Antibody Fv edits against a DNA-binding protein

The binder covers a largely helical face of a DNA-binding protein, along with a neighbouring loop. This surface combines a methionine and two tyrosines with several charged side chains.

Target: MSEILTPKEVQKKYDWSYMTWYRKREECLVSPYKDAIVMESQRRCHVKAKRFEEFLEWKSQQIYNEQFGLV

Starting Fv: VH: EVQLVESGGGLVQPGGSLRLSCAASGFTLSNVLIHWVRQAPGKGLEWVASIFPKDGYTSYADSVKGRFTISADTSKNTAYLQMNSLRAEDTAVYYCARDPEIDEDEGFPGNLFVLHYWGQGTLVTVSS VL: DIQMTQSPSSLSASVGDRVTITCRASQSIYNKLAWYQQKPGKAPKLLIYSASTLQSGVPSRFSGSRSGTDFTLTISSLQPEDFATYYCQQTGIDSATFGQGTKVEIK

Co-folded model of the target and the binder:
Amino acid sequence: MSEILTPKEVQKKYDWSYMTWYRKREECLVSPYKDAIVMESQRRCHVKAKRFEEFLEWKSQQIYNEQFGLV
Amino acid sequence: EVQLVESGGGLVQPGGSLRLSCAASGFTLSNVLIHWVRQAPGKGLEWVASIFPKDGYTSYADSVKGRFTISADTSKNTAYLQMNSLRAEDTAVYYCARDPEIDEDEGFPGNLFVLHYWGQGTLVTVSS
Amino acid sequence: DIQMTQSPSSLSASVGDRVTITCRASQSIYNKLAWYQQKPGKAPKLLIYSASTLQSGVPSRFSGSRSGTDFTLTISSLQPEDFATYYCQQTGIDSATFGQGTKVEIK
């Protein structure tokens, strides 16, 4: 249920480059879903897989709304 | 010891081209971002472009987009800035800089685009 | 695009003074802000990253803080070697915008 992923595991799951993962993390940290990113220290974090998936779905909806003038 | 050495600056006419080089030593380019930052005489710092050779990622400031191209040759441990259609406002000292090496296993957060190491700069003068 | 508004553009201070420089982001950048010191004829030197993390080798009289989109660099007791120009920089991906700089001069 509460799957925890490392940044490297997130990259593998979504087939993302490191820079894509970095961009998505930064976007998540300024979103309502920032709790998907759990800071273990100044240098390490882990990702709550379900919550991060919710962030990705939310972000996709924002892009759709913007693209089609619904916002 | 980490070193970055810029070269290729000089005097060029408006509309001309120059290619700047950033030779790296003490590290390999493959796992760091390399950036170009310029400073017009008596002015502040302006970010120009960035590259992450491992991913093929590049980014450019709006002021240079379409005219400048950043690239890297990892076999020569050198990054480049090809500058075309030069204008007087491109006159500046051009620095190359890098962030810390990326360690994907540590999940090294938030240090990208943080310019830890800087070269000495190379002067580009665009004047008729 | 994110704009960084830095203030003041210059200030005069004496050795021993507490100096505060501010930088405001036009939108949220979380803690993605760095501070640099630059002396004439030299490349900039990193002081602080992630808003408040002191770079190795930088004296502890330098500190950084964040309140929302407002960022502050503080020098607790100005030293002769601290007279320089200071820049903030947002460290966001795809754009690395600098503030316009603050020149700290001897009074």
């Amino acid at each position: 249920m509460s799957e925890i992923l490392t940044p490297k595991e997130v990259q593998k799951k979504y087939d993302w480059s490191y820079m894509t993962w970095y961009r998505k993390r930064e976007e998540c940290l300024v979103s309502p879903y920032k709790d998907a990113i759990v800071m273990e220290s100044q240098r390490r974090c882990h990702v709550k897989a379900k919550r991060f998936e919710e962030f990705l779905e939310w972000k996709s909806q924002q892009i759709y709304n913007e693209q089609f003038g619904l916002v | 010891e980490v070193q970055l050495v810029e070269s290729g600056g000089g005097l060029v006419q408006p509309g001309g081209s120059l290619r700047l080089s950033c030779a790296a030593s003490g590290f390999t380019l493959s796992n760091v971002l390399i950036h170009w930052v310029r400073q017009a005489p008596g002015k502040g710092l302006e970010w120009v472009a960035s590259i992450f050779p491992k991913d093929g990622y590049t980014s450019y400031a709006d002021s240079v987009k379409g005219r400048f191209t950043i690239s890297a040759d990892t076999s020569k441990n050198t990054a480049y800035l090809q500058m075309n259609s030069l204008r007087a406002e491109d006159t500046a000292v051009y620095y190359c800089a890098r962030d810390p090496e990326i360690d994907e296993d540590e999940g090294f957060p938030g240090n990208l685009f943080v310019l830890h190491y800087w070269g000495q700069g190379t002067l580009v003068t665009v004047s008729s | 695009d994110i704009q960084m508004t830095q203030s003041p553009s210059s200030l005069s201070a004496s050795v021993g003074d507490r100096v505060t420089i501010t930088c405001r982001a036009s939108q949220s950048i979380y803690n993605k802000l760095a501070w640099y010191q630059q002396k004439p004829g030299k490349a900039p030197k990193l002081l602080i990253y992630s808003a408040s993390t002191l770079q190795s080798g930088v004296p502890s009289r330098f500190s950084g803080s964040r309140s929302g989109t407002d960022f502050t660099l503080t020098i607790s007791s100005l030293q002769p070697e601290d007279f320089a120009t200071y820049y903030c920089q947002q460290t966001g991906i795809d754009s690395a915008t600098f503030g316009q700089g603050t020149k700290v001069e001897i009074k």

The structures are models, and all effects on binding are estimates that have not been tested experimentally. Numbering is sequential along each chain. Binder residues are labelled heavy or light, and unlabelled residues belong to the target.

Initially, heavy L33, F52 and Y57 gather around M19, and heavy CDR3 reaches Y18, Y22 and the Q42–R43 loop. The light chain meets R23, E26 and L29. Each variant is built on and compared with the reference, meaning the best design so far.

1. Heavy P109→R/N111→D is classed as about neutral for predicted affinity. The proline's packing on Q42 and R43 gives way to an arginine that lies against Y18 and makes backbone hydrogen bonds to Y18 and R25. Heavy D111 sits near the like-charged E26, and heavy L33 leaves M19. Gains and costs may cancel, and the start remains the reference.

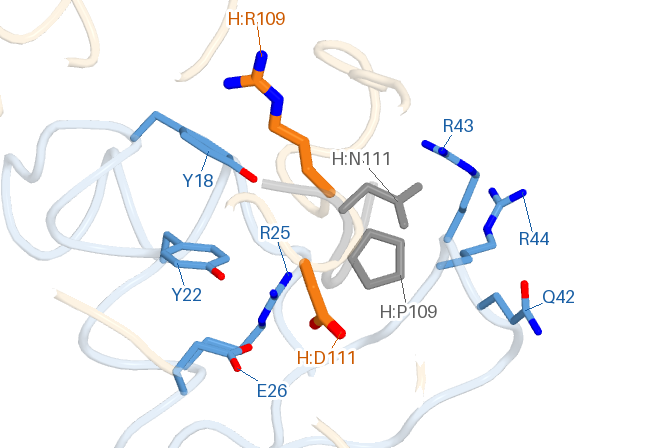
Heavy P109→R/N111→D near Y18, Y22, R25, E26 and Q42–R44, with old side chains gray, new ones orange and target residues blue. The close-ups each come from a single predicted structure, whose polar contacts are dashed; the discussion ignores those that don't recur across predictions.

2. Heavy D55→T/G107→Y is predicted to be strongly affinity-reducing. Heavy D55 in CDR2 touches S17 and hydrogen-bonds to the backbone of Y18 and M19, a job threonine may do poorly. Tyrosine adds bulk where glycine skims P7, R43 and R44. The variant has no reliable pose, so both explanations are inferences.

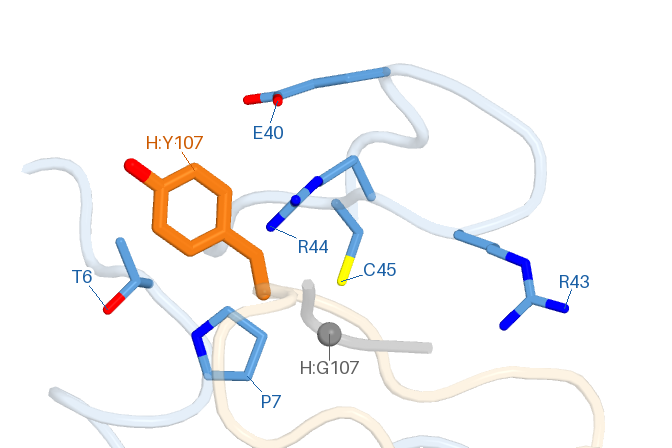
Heavy G107→Y near T6, P7, E40 and R43–C45.

3. Heavy D55→I/D105→A/P109→T with light K32→L is likely very detrimental to binding. The edits remove the groups that bond to the Y18–M19 backbone and form salt bridges with K8 and E26, plus the proline against Q42 and R43. Losing so many polar anchors is a plausible cause, though the model cannot place the variant confidently.

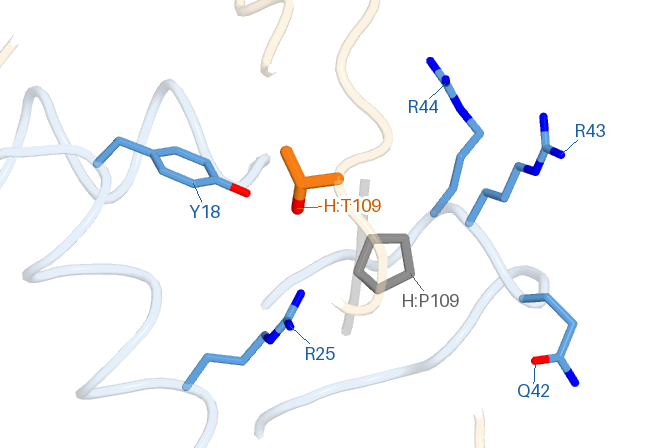
Heavy P109→T near Y18, R25 and Q42–R44, with the variant laid onto the earlier design's pose.

4. In silico, heavy Y57→M/G110→R should lower affinity. One edit takes an aromatic ring away from M19. The other puts a long cation where glycine grazes Y22 and the positive R25. Either could hurt, and the new contacts are uncertain.

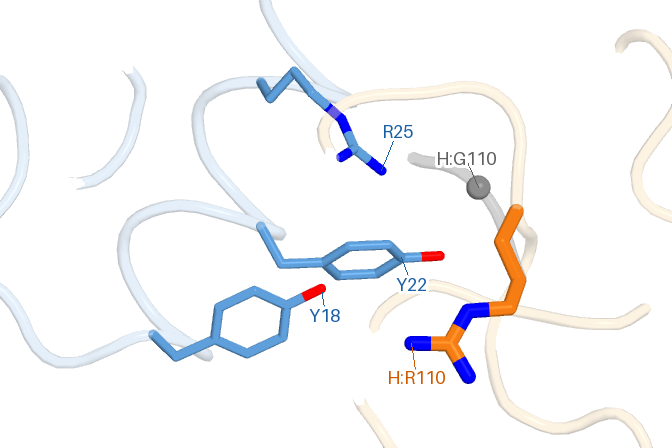
Heavy G110→R near Y18, Y22 and R25.

5. Bearing heavy D55→N/Y57→R/F108→Y and light D94→N, the binder is expected to bind less strongly. No dependable pose emerges. The edits neutralize both the acid at the Y18–M19 backbone and the salt-bridge partner of R23, put charge beside M19, and add a hydroxyl to the ring on R43. The shift toward positive charge may suit this arginine-rich face poorly.

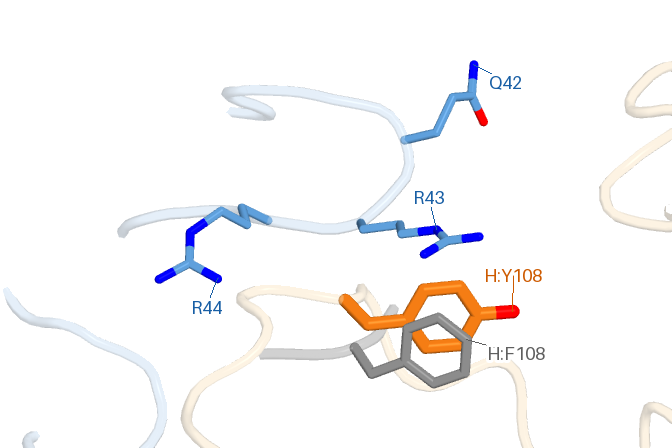
Heavy F108→Y near Q42–R44, with the variant laid onto the earlier design's pose.

6. Compared with the reference, heavy L33→P/D55→E/N111→H with light D94→S shows a predicted loss of affinity. Proline replaces a leucine against M19 and may distort heavy CDR1, while serine gives up the R23 salt bridge. Heavy E55 keeps its charge, and heavy H111 replaces a residue that only brushes Y22. The pose is unresolved, and no single edit can be blamed.

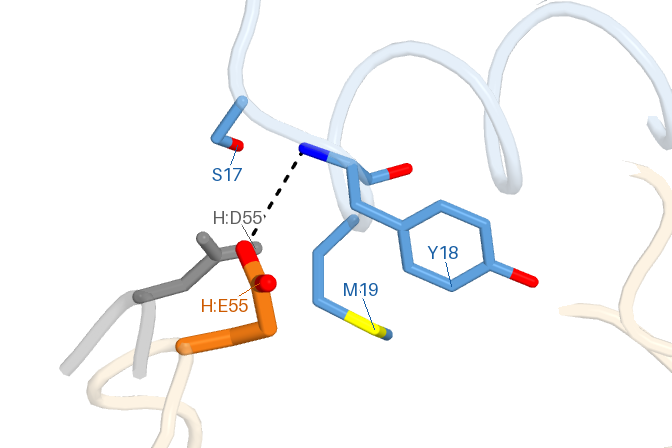
Heavy D55→E beside S17, Y18 and M19.

7. Heavy P109→R with light K32→R is classed as affinity-enhancing in the model and becomes the reference. Light R32 keeps the E26 salt bridge, while heavy R109 gives up the proline's packing and just grazes R25. Heavy G110 gains a backbone hydrogen bond to R25, and light I93 reaches E26 and E27, although some packing on Y18 and M19 goes. The benefit may come from this overall resettling.

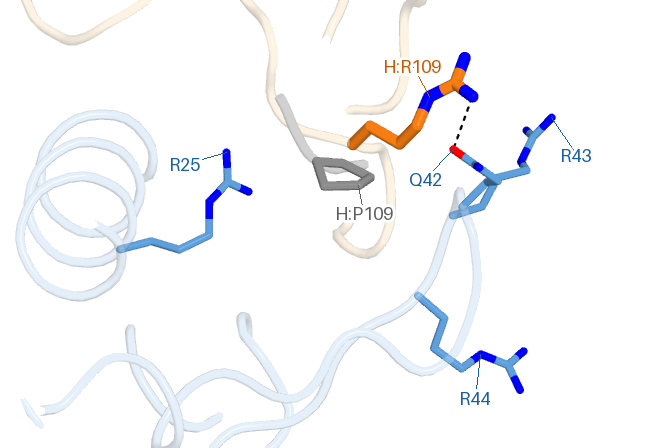
Heavy P109→R near R25 and Q42–R44.

8. Heavy E106→M with light S28→I is predicted to be affinity-reducing. Both original residues make only glancing contact, the glutamate with P7, K8 and R43, and the serine with V30. Removing an acid near two basic residues could matter, but there is no trustworthy pose to check this against.

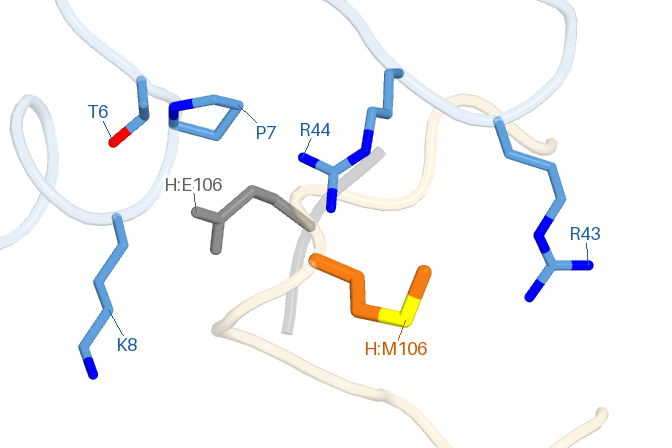
Heavy E106→M near T6–K8, R43 and R44.

9. Heavy D55→E/G56→S/D105→E/F108→G is likely beneficial for binding, and all four edits carry forward. Heavy E55 retains the bonds to the Y18–M19 backbone and adds one to S17. Heavy E105 turns a marginal K8 contact into a salt bridge, consistent with its longer reach. Heavy G108 lies lightly along R25, M39 and Q42–C45, perhaps letting CDR3 settle closer, while heavy S56 makes no lasting contact. Heavy D55→E also appears in variant 6, so the accompanying changes evidently matter.

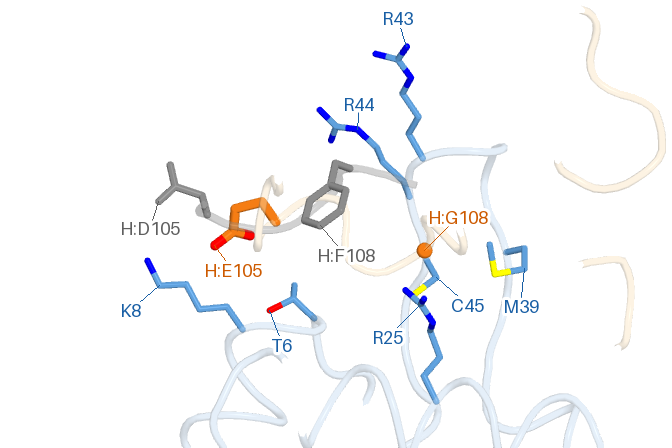
Heavy F108→G/D105→E near K8, R25, M39 and R43–C45, with the old binder laid onto the new pose.

10. In silico, heavy R109→Y with light T91→S should lower affinity. The tyrosine keeps the backbone bond to R25, removes a like charge near R43, and packs on M39 and S41–C45. Light position 91 still only brushes Y22. Heavy E55 loses its packing on M19, but these mostly favorable-looking changes do not explain the drop.

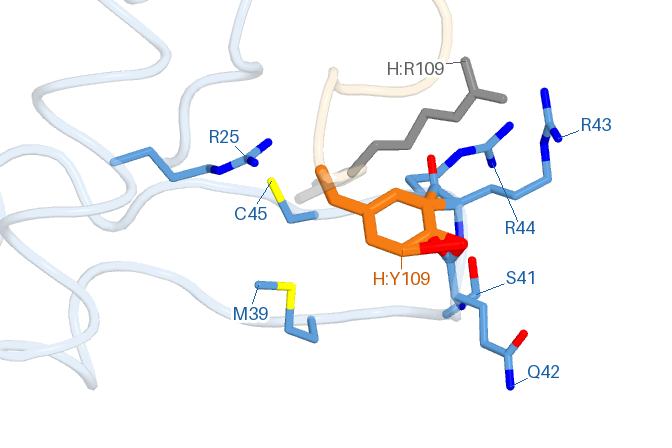
Heavy R109→Y near R25, M39 and S41–C45.

11. With heavy L33→Y and light S28→A, the binder is expected to bind much less strongly. The leucine sits at the edge of M19, where a tyrosine might crowd the neighbouring aromatics, and the serine rests against V30. The variant cannot be placed with confidence, so the cause remains open.

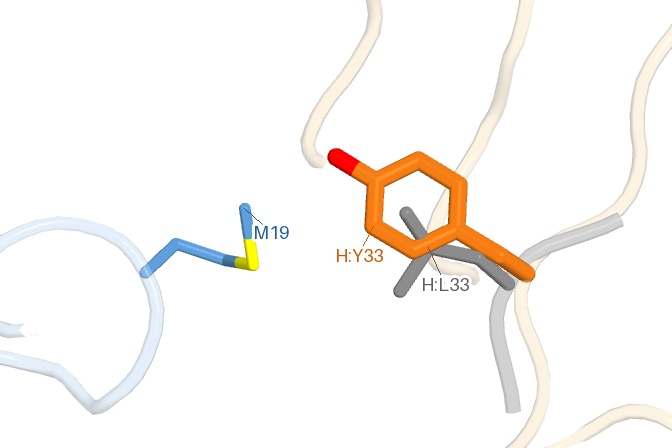
Heavy L33→Y beside M19.

12. Against the reference, heavy R109→K with light T53→A shows essentially no change in predicted affinity. Lysine packs on R43 but lacks the backbone bond to R25, and alanine gives up light CDR2's threonine contact with Q42, including its hydrogen bond. Those interactions appear dispensable or compensated here. The reference stays.

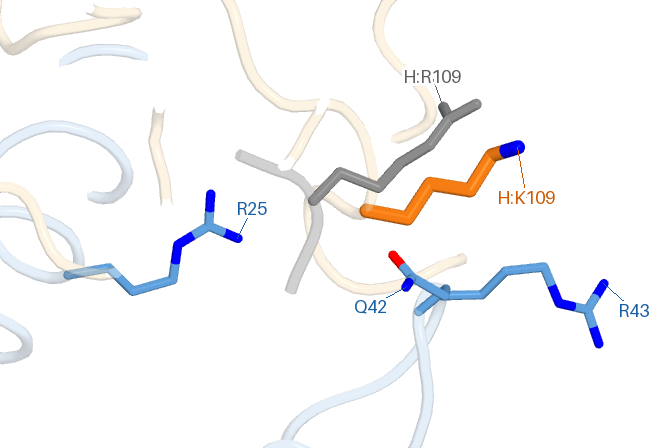
Heavy R109→K near R25, Q42 and R43.

13. Heavy I102→Y/R109→F is classed as about neutral for predicted affinity and is not kept. Heavy Y102 packs on Y18 as the isoleucine does. Heavy F109 spreads over L29, I37, M39 and Q42–C45, exchanging the backbone bond to R25 for one to R43. As in variant 10, broader packing from this position brings no net gain.

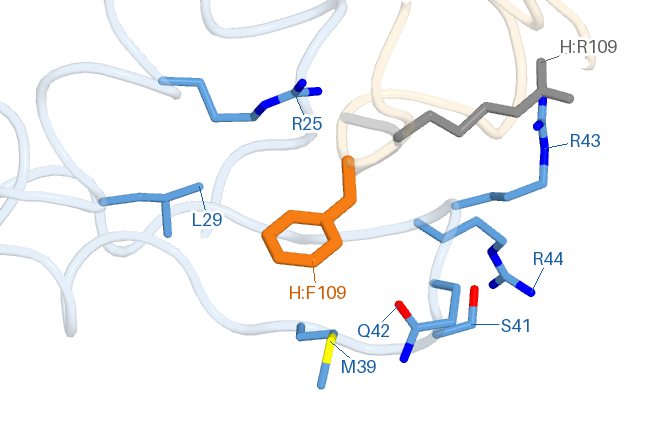
Heavy R109→F near R25, L29, M39 and S41–R44.

14. Heavy N111→D with light S50→L is predicted to be strongly affinity-enhancing and becomes the reference. The leucine replaces a hydrogen bond to Q42 with packing, while the aspartate moves from no steady contact to grazing Y22. Heavy E106 and heavy G110 gain backbone hydrogen bonds to Y18 and Y22, respectively, suggesting a better-seated CDR3. Heavy N111→D also appears in the neutral variant 1, but the different background prevents crediting the leucine alone.

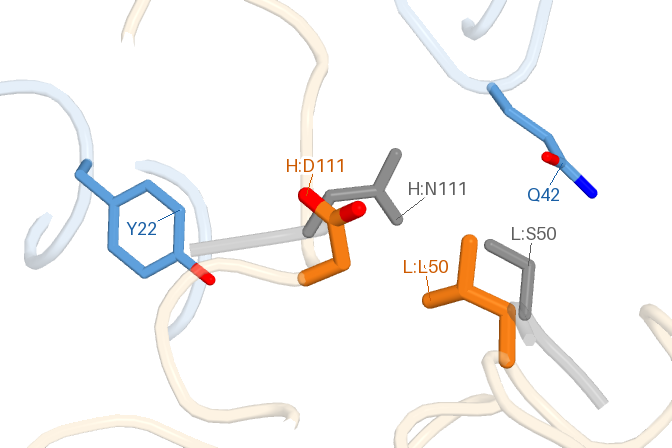
Light S50→L and heavy N111→D near Q42 and Y22.

15. Heavy E106→W/G107→Y is likely detrimental to binding. Tryptophan still packs on R43 but loses the salt bridge to it and the backbone bond to Y18. Tyrosine reaches P7 and K8 and keeps the glycine's backbone bond to R25, but not the one to W21. The added bulk seems a poor trade for polar bonds, in line with variants 2 and 8.

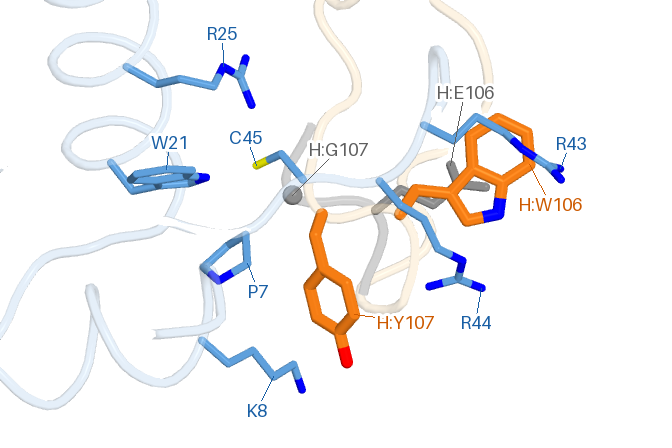
Heavy G107→Y/E106→W near P7, K8, W21, R25 and R43–C45.

16. In silico, heavy E105→D/G108→Y with light Y30→G/R32→K should lower affinity sharply. Heavy Y108 packs on R25, M39 and Q42 but loses the backbone bond to R43, and heavy E106 loses its Y18 bond and R43 salt bridge. Light G30 abandons L29. The two conservative edits preserve the faint K8 contact and the E26 salt bridge, making a displaced CDR3 and the missing light-chain ring the likelier causes.

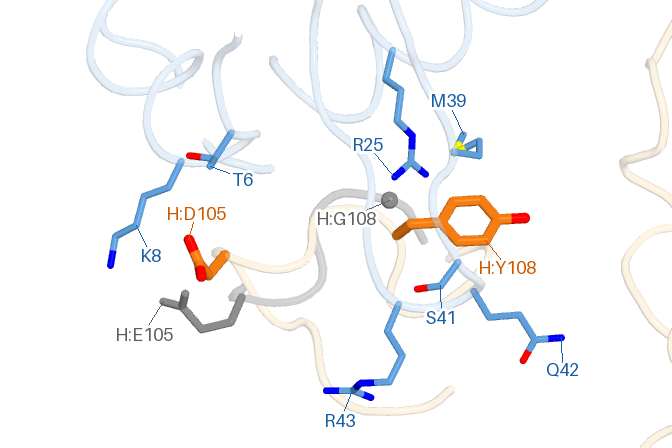
Heavy G108→Y/E105→D near K8, R25, M39 and S41–R43.

The best design is variant 14, which has a confidently modelled interface and is predicted to bind far better than the start. It carries heavy D55→E/G56→S/D105→E/F108→G/P109→R/N111→D and light K32→R/S50→L.

Final Fv: VH: EVQLVESGGGLVQPGGSLRLSCAASGFTLSNVLIHWVRQAPGKGLEWVASIFPKESYTSYADSVKGRFTISADTSKNTAYLQMNSLRAEDTAVYYCARDPEIDEEEGGRGDLFVLHYWGQGTLVTVSS VL: DIQMTQSPSSLSASVGDRVTITCRASQSIYNRLAWYQQKPGKAPKLLIYLASTLQSGVPSRFSGSRSGTDFTLTISSLQPEDFATYYCQQTGIDSATFGQGTKVEIK

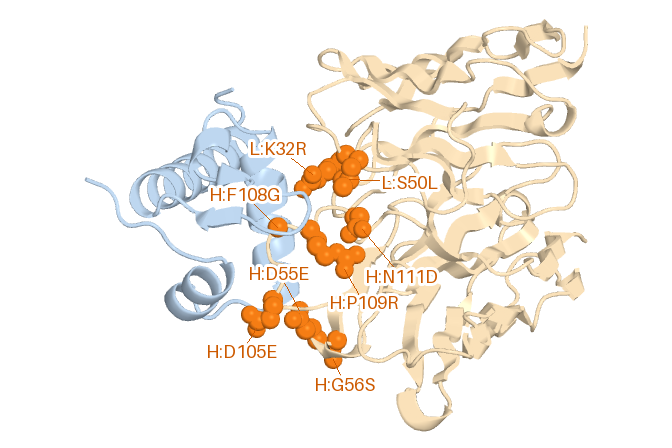
The final complex, with the target pale blue, the binder pale orange and side chains that differ from the start as orange spheres.

Because the edits come in groups, preferences at single positions are inferences. Around S17–M19, the predictions favor an acid at heavy 55 to bond with the target backbone, with heavy L33, F52 and Y57 enclosing M19. They also favor a closely seated heavy CDR3 whose backbone bonds to Y18, W21, Y22, R25 and R43. Glycines at heavy 107, 108 and 110 suit that fit, and an acid at heavy 106 pairs with R43. Heavy 109 is more tolerant, with arginine, lysine and phenylalanine appearing in comparably performing designs.

On the light chain, the predictions favor a cation at 32 for E26, tyrosine at 30 against L29, and leucine at 50 against Q42, alongside heavy D111. They argue against replacing the CDR3 glycines with bulky residues, stripping acids from this basic face, or trading polar bonds for extra aromatic packing.